Client: Which surface of the target does this nanobody cover? The target is a DUF7392 domain-containing protein from Arachis, possibly just one domain of it.

Target sequence: MACCCVPLNNNKNTLDVSFFVFKPTFVVVDDEAVVHVLKHFSLSTHTLGCLQTSIFRSIHGNMIIWYGAWQKRSNKEKEQLITTLKSMINNISSMTTLVEYTFLEAYAGESRDGSSTAKFSNGDIISIHSAATTSGDLNDLCYAVLAIFRSRFDKIEGATAGLCLKAQSRPGVVCMHVWKSLHFCYSYILNSDHRNWMMPYLERFSLEMKYDIFRVVYVSDADNLVKHSYVSPHQMLQNGKENMQKQVL

Starting nanobody: QVQLVESGGGLVQAGGSLRLSCAASGFIPNGPAWAWYRQAPGKQRELVAAIVFGNYLLYADFVKGRFTISRGNAKNTVYLQMNSLSVEDTAVYYCATHVFNPWFIYKEYWGQGTQVTVSS

Predicted starting complex, target first:
Amino acid sequence: MACCCVPLNNNKNTLDVSFFVFKPTFVVVDDEAVVHVLKHFSLSTHTLGCLQTSIFRSIHGNMIIWYGAWQKRSNKEKEQLITTLKSMINNISSMTTLVEYTFLEAYAGESRDGSSTAKFSNGDIISIHSAATTSGDLNDLCYAVLAIFRSRFDKIEGATAGLCLKAQSRPGVVCMHVWKSLHFCYSYILNSDHRNWMMPYLERFSLEMKYDIFRVVYVSDADNLVKHSYVSPHQMLQNGKENMQKQVL
Amino acid sequence: QVQLVESGGGLVQAGGSLRLSCAASGFIPNGPAWAWYRQAPGKQRELVAAIVFGNYLLYADFVKGRFTISRGNAKNTVYLQMNSLSVEDTAVYYCATHVFNPWFIYKEYWGQGTQVTVSS
């Protein structure tokens, strides 16, 4: 199975990451049906510059996150993209309701295997902790969260990767961890001292905090996404028809 | 508003057994994790056992099969059955409820604690 790979190094062409949070529109709508609809939605985004997609299903509730990794683009083009995505989301509103969305970029992270990427694939456990401030500077919040991450990640048993992502539109940070199992994730959460560890860094902010645990239930095939989106400039002018027809999947 | 009350602590000889109970009064939101913690004099509070959403069981390594966490049937009650107790199990035991309000507010509720003393 394919995996999503988030670059961790300080290169200058980092990807945009998106989290779109959904709920079933009606109580009777099965979470599996929502996942199926979002898989089709994922395929529809290939021509919009979406390089990788994934779906995270909440273990504790009915939230479903559609994850996207995107080519960087200008602010004007991003506004156009968001407008298009919202229109497409309206077309599936009978099954899913968009609760919120955000675009983010990774600014820190570590992989336990020492690689320059954080990886996750089908079946992985992901915890997501977000913090939004109404009163503080985003840079200050990012530094506080980075200090927590740097002081604690080596001590978190069973985490295979961790990421700090900063929001692009409002002051907020998302911390994401990939876990070996629910056992390790629950052990970390239920160890009562982890909140006390965060307090010295975060107490000066007025924060709205969110937290949930997810299972990865879908990861796009990165090779298929690239083939669907890419046509060489030369081929586009001369034989784009043939090139596009030969790109399958 | 929400109170957790522990009971069943006391003095017991090494090798003995105790059953702790934790009862909730008031409304607890959906999706709780129920947990038992303990704190010995001069030590930090540590997790003993937990039930996450009624079906995922978690035990600290030092439990080594001696303790069992369980829920009461239709009641807001959890139990900790403690067998083969040793002096090292002497501590104040706390019940806690961790409410995972998905994608929103995380909340905790704690009891006052019940003393368990194991004599040699």

Consultant: It covers a helical face, a loop and nearby strands. The binder's framework and CDR2 lie against the target helix bearing H183, Y186 and L190, while CDR3 reaches target H60 and G61 in the loop and V21 and M63 in the strands. Numbering is sequential along each chain, with no antibody scheme. All structures and outcomes here are computed, not measured.

Client: Each trial is compared with the best design so far, the incumbent. Is V52S+H98D+F100M good or bad for binding?

Consultant: Very bad, by prediction. Originally, binder V52 rests on target Y186, H98 on target L190, and F100 on target H60 and I189. The variant has no reliable pose, so I can only infer that these hydrophobic contacts suffer.

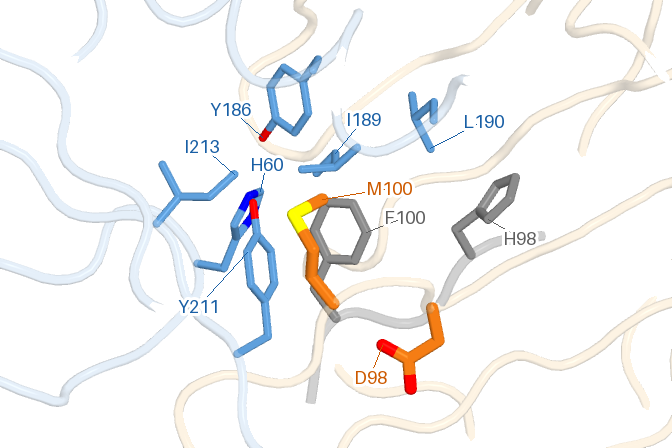
F100M and H98D near target H60, Y186, I189 and L190, with old side chains gray, new ones orange and target residues blue. In every panel, a dashed line is a polar contact in that particular model; some don't hold up in repeat predictions, and the text doesn't count them.

Client: If the incumbent acquires A33V+F53P+F104G, which way does binding move?

Consultant: Sharply upward, in the model, and this becomes the incumbent. Binder V33 meets target L190, which alanine only grazes. Position 53 trades target H60 for I59 and Y186. G104 replaces a scarcely engaged ring and forms a backbone-to-backbone hydrogen bond with target Y211. Binder F100 also gains target Y211, and the W103 backbone bonds to target D212, although binder Y56 loses most of its hold. Glycine may let CDR3 settle closer, but no mutation is isolated.

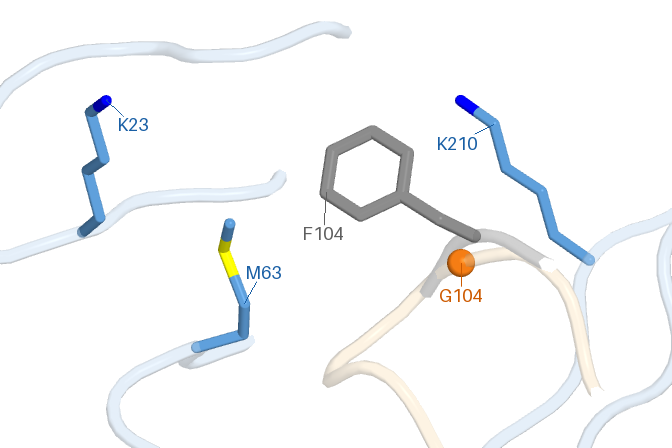
F104G near target K23, M63 and K210.

Client: Would Y56K+W103Y+Y106E bind less well than the incumbent?

Consultant: Yes, far less well, by prediction. Binder W103 sits among target V21, M63, I128, S130, K210 and F214 and hydrogen-bonds to target E100. Tyrosine reaches only target M63 and V99, suggesting a poor fit to this pocket. Binder position 106 loses target R195 despite its new complementary charge, and K56 finds no stable partner.

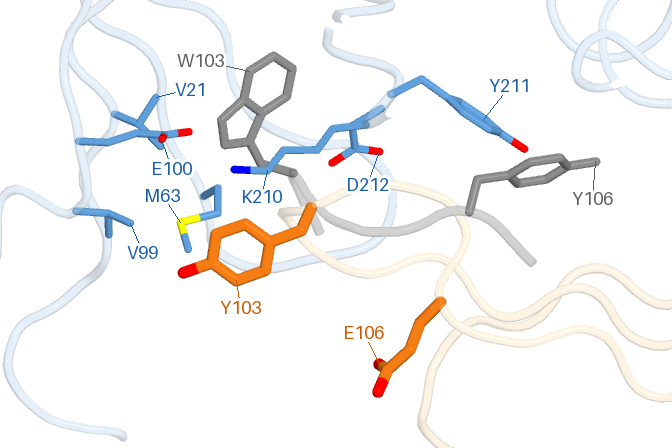
W103Y and Y106E near target V21, M63, E100 and K210.

Client: Can you tell me whether P53Y+F100H+N101Y damages the interface?

Consultant: Yes, predicted binding suffers badly. Binder position 53 leaves target I59 and Y186 for H60. Binder F100 spans target H60, Y186, I189 and Y211, whereas the more polar histidine keeps only Y211. Position 101 stays peripheral. Lost hydrophobic coverage is a plausible cause.

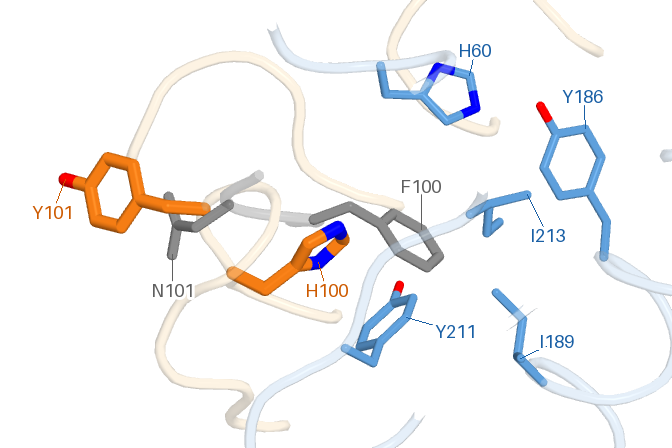
F100H and N101Y near target H60, Y186, I189 and Y211.

Client: Does W103Y+Y106S lose affinity?

Consultant: Yes, computed affinity falls. Binder Y103 retains only target M63 from the tryptophan's pocket, and S106 merely brushes target R195, where the tyrosine leans. A loss therefore occurs with binder Y56 intact, though these mutations cannot be separated.

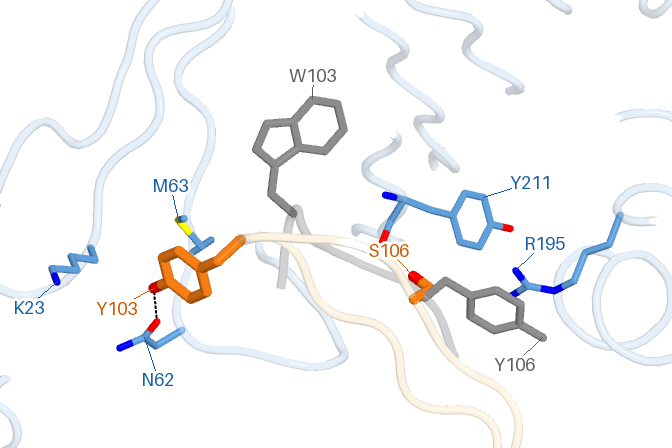
W103Y and Y106S near target M63, R195 and Y211, with the old binder laid onto the new pose.

Client: Is P53D+L58Y good or bad for binding?

Consultant: Bad, the model says. Binder D53 gives up proline's contacts with target I59 and Y186, and position 58 keeps target H183 but exchanges Y186 for S187. A carboxylate probably suits this nonpolar patch poorly.

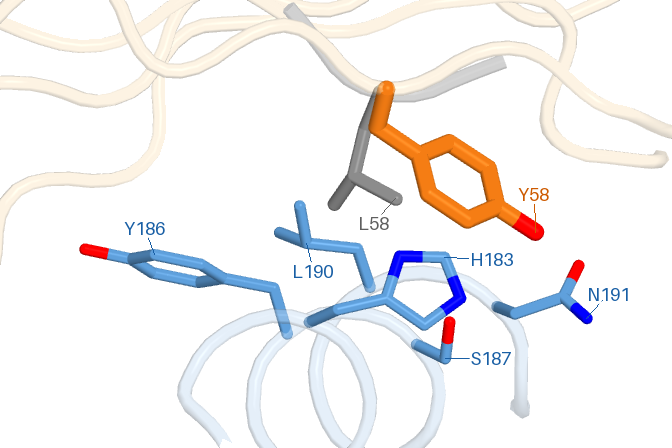
L58Y near target H183, Y186 and S187.

Client: Suppose the incumbent takes on F100V+P102Q. Where does binding go?

Consultant: Steeply downward, by prediction. The smaller binder V100 no longer reaches target Y186 or I189. Binder P102 nestles against target H60, G61 and M63, while glutamine only skims N62 and M63. The unchanged binder W103 also loses target V21, I128 and the hydrogen bond to E100, so its neighbours may help position it.

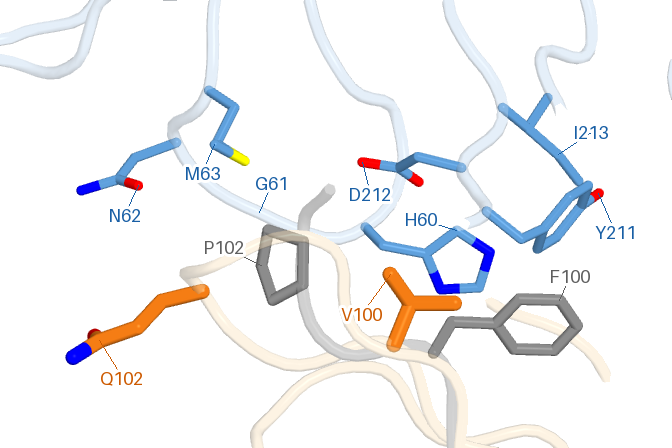
F100V and P102Q near target H60, G61, M63 and Y211.

Client: Would P53G+L58D+W103Y bind less well than the incumbent?

Consultant: Yes, it is expected to bind much less well. Binder G53 has no lasting contact, and D58 swaps packing against target H183 and Y186 for a hydrogen bond to S187. Binder Y103 touches only target K23 and M63. The new polar contact apparently cannot repay so much lost packing.

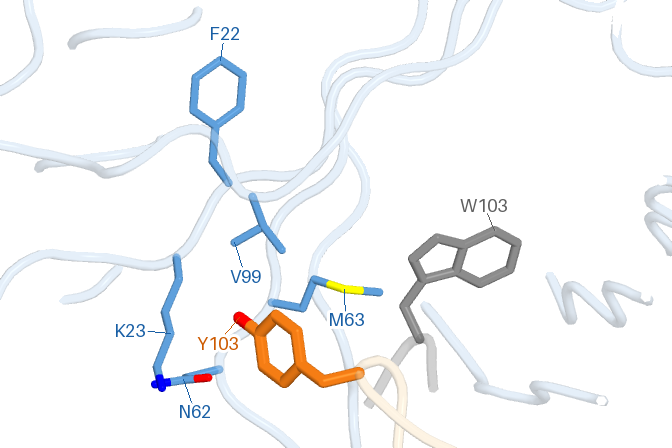
W103Y near target K23, M63 and V99, with the old binder laid onto the new pose.

Client: Does P53R+E108Y harm the interface?

Consultant: Yes, modelled binding suffers. Binder R53 hydrogen-bonds to the target I59 backbone and lies against H60, while binder Y108 gains target R195. Those look useful, but position 53 loses target Y186 and binder P102 loses target H60. Proline's compact fit may be worth more than the additions.

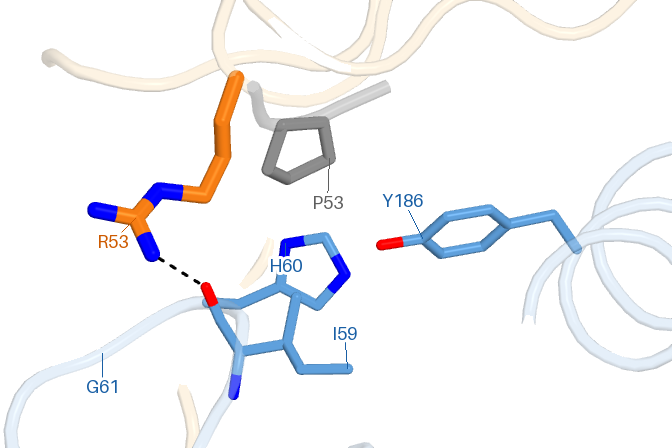
P53R near target I59, H60 and Y186.

Client: Does the P32A+G54E+L58I variant lose affinity?

Consultant: No, it gains predicted affinity and becomes the incumbent. Where glycine has no steady partner, binder E54 lies against target L182 and forms a salt bridge with target R215. Binder I58 keeps target H183 and Y186, and position 32 stays out of contact. The charge pair is the most visible explanation, though it is not tested alone.

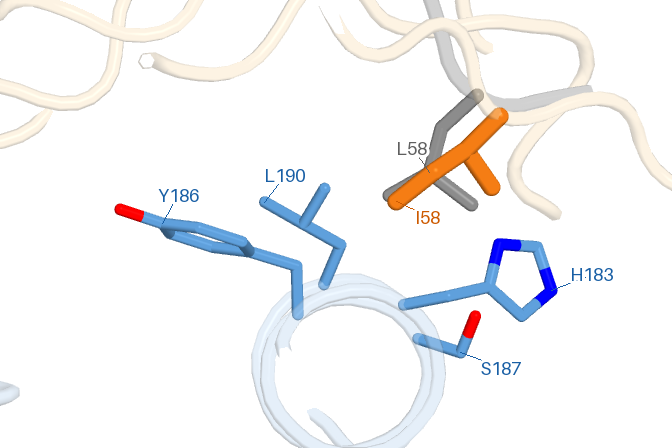
L58I near target H183, Y186, S187 and L190.

Client: Good or bad for binding: H98Y+P102G+Y106L?

Consultant: Neither, by prediction, so the incumbent stays. Binder Y98 covers target L190 as histidine does. G102 loosens contact with the target loop, and L106 lets go of target R195. Gains elsewhere may compensate, including binder G31 and P53 meeting target H60, and F100 meeting target I213.

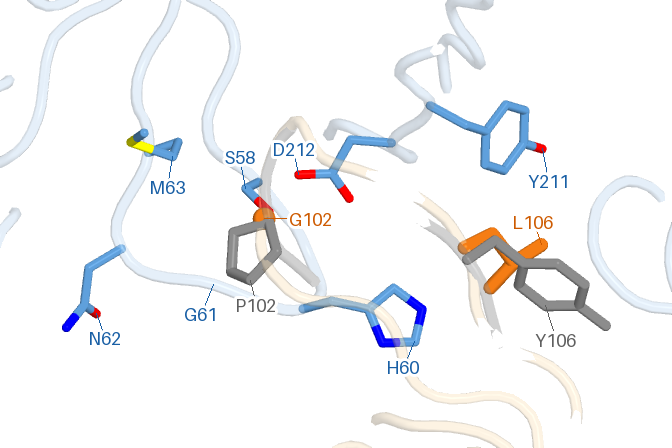
P102G and Y106L near target H60, G61, M63 and Y211.

Client: If the incumbent acquires E54Y+G104M, which way does binding move?

Consultant: Downward, in the model. Binder Y54 forfeits target L182 and the salt bridge to R215, and M104 loses the backbone bond to target Y211. Binder V33, P53 and F100 all come away from target Y186. This fits a need for an acid at 54, room at 104, or both.

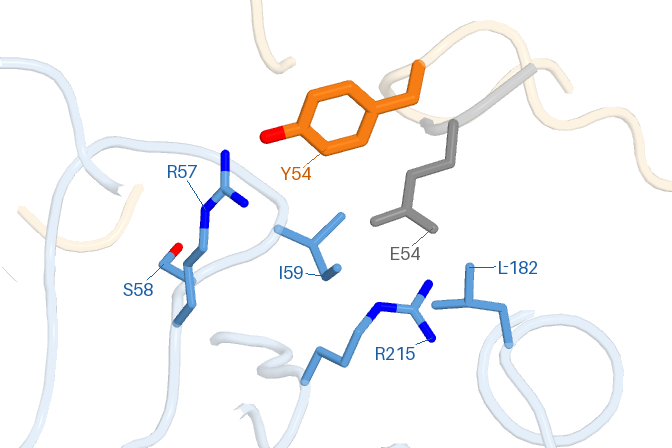
E54Y near target I59, L182 and R215.

Client: Would A50Y+F100Y+P102N bind less well?

Consultant: Yes, predicted binding is far weaker. The mutated residues' contacts hardly explain it: binder Y50 gains packing on target Y186 and L190, N102 hydrogen-bonds to target N62 and M63, and Y100 keeps most of its partners. However, binder positions 53 and 100 lose target Y186, and E54 loses its salt bridge. The added bulk may displace its neighbours.

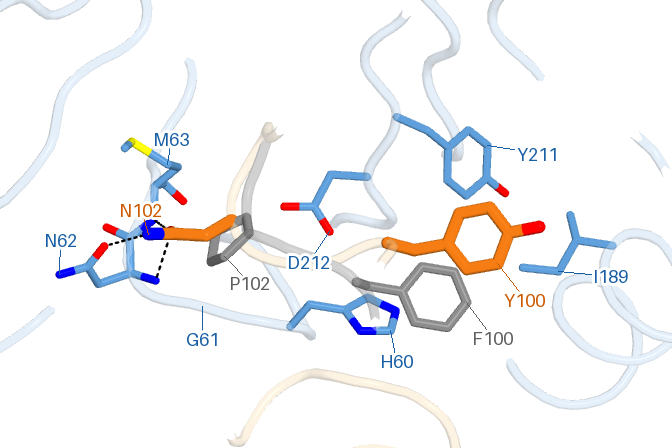
P102N and F100Y near target H60, N62, M63 and Y211.

Client: Can you tell me whether Y56V+H98Y damages the interface?

Consultant: No, binding is expected to benefit, and this becomes the incumbent. Binder position 56 shifts from target L182 to H183, and Y98 keeps target L190. Binder W103 adds packing against target E100, and Y106 against target Y211. H98Y also appears in the neutral trial, but with different companions, so the credit remains shared.

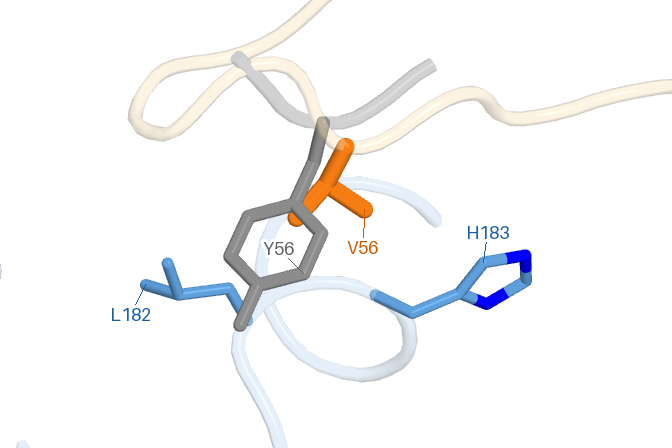
Y56V near target L182 and H183.

Client: Does F100Q+W103D+I105M lose affinity?

Consultant: Yes, computed affinity drops. Binder D103 abandons the pocket and only grazes target K210. Q100 hydrogen-bonds to target D212 but loses Y186 and Y211, while binder position 105 stays marginal. Polar side chains seem poor substitutes for these aromatic rings.

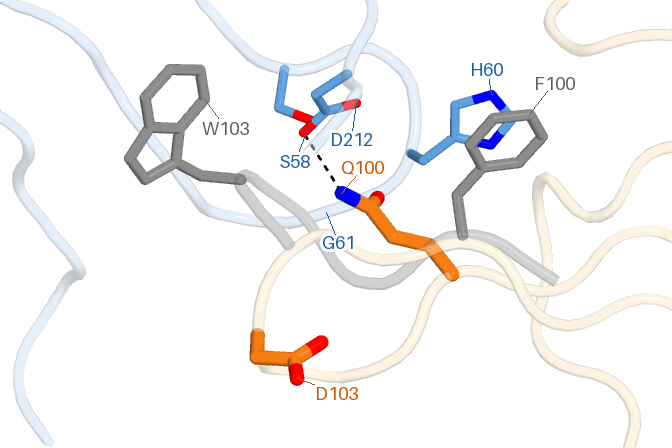
W103D and F100Q near target H60, G61 and D212, with the old binder laid onto the new pose.

Client: Is V33Y+I58N+F100L good or bad for binding?

Consultant: Very bad, by prediction. Binder V33, I58 and F100 all touch target Y186 in the incumbent. The variant cannot be placed with confidence, so crowding at 33 and reduced hydrophobic contact at 58 and 100 are only guesses.

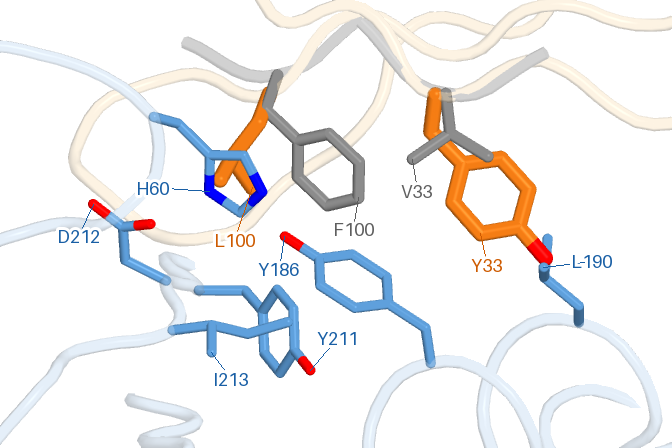
F100L and V33Y near target H60, Y186, L190 and Y211, with the variant laid onto the earlier design's pose.

Client: Which design is best overall?

Consultant: The one carrying P32A+A33V+F53P+G54E+Y56V+L58I+H98Y+F104G. Its predicted binding is far better than the starting nanobody's, and its interface is modelled with confidence.

Final sequence: QVQLVESGGGLVQAGGSLRLSCAASGFIPNGAVWAWYRQAPGKQRELVAAIVPENVLIYADFVKGRFTISRGNAKNTVYLQMNSLSVEDTAVYYCATYVFNPWGIYKEYWGQGTQVTVSS

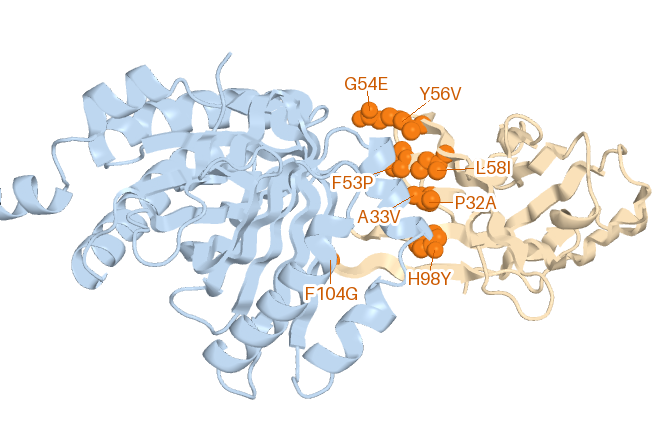
The whole final complex, with the target pale blue, the binder pale orange and side chains that differ from the start as orange spheres.

Client: What does this target want from a binder?

Consultant: In CDR3, the predictions favor tryptophan at 103 for the largely hydrophobic pocket beside target E100, glycine at 104 for backbone pairing with target Y211, and phenylalanine at 100 to bridge target H60, Y186 and Y211.

Along the target helix from H183 to L190, they favor compact nonpolar side chains, namely binder V33, V52, P53, V56 and I58. Binder Y37, L47 and Y98 gather around target L190, and an acid at binder 54 pairs with target R215.

They disfavor combinations that replace binder W103, F100 or P53, or put bulky side chains at 33, 50 or 104, while 102 and 106 appear to allow some change. Because mutations always come in groups, these preferences are inferences. The recurring pattern to avoid is giving up hydrophobic packing for a new hydrogen bond.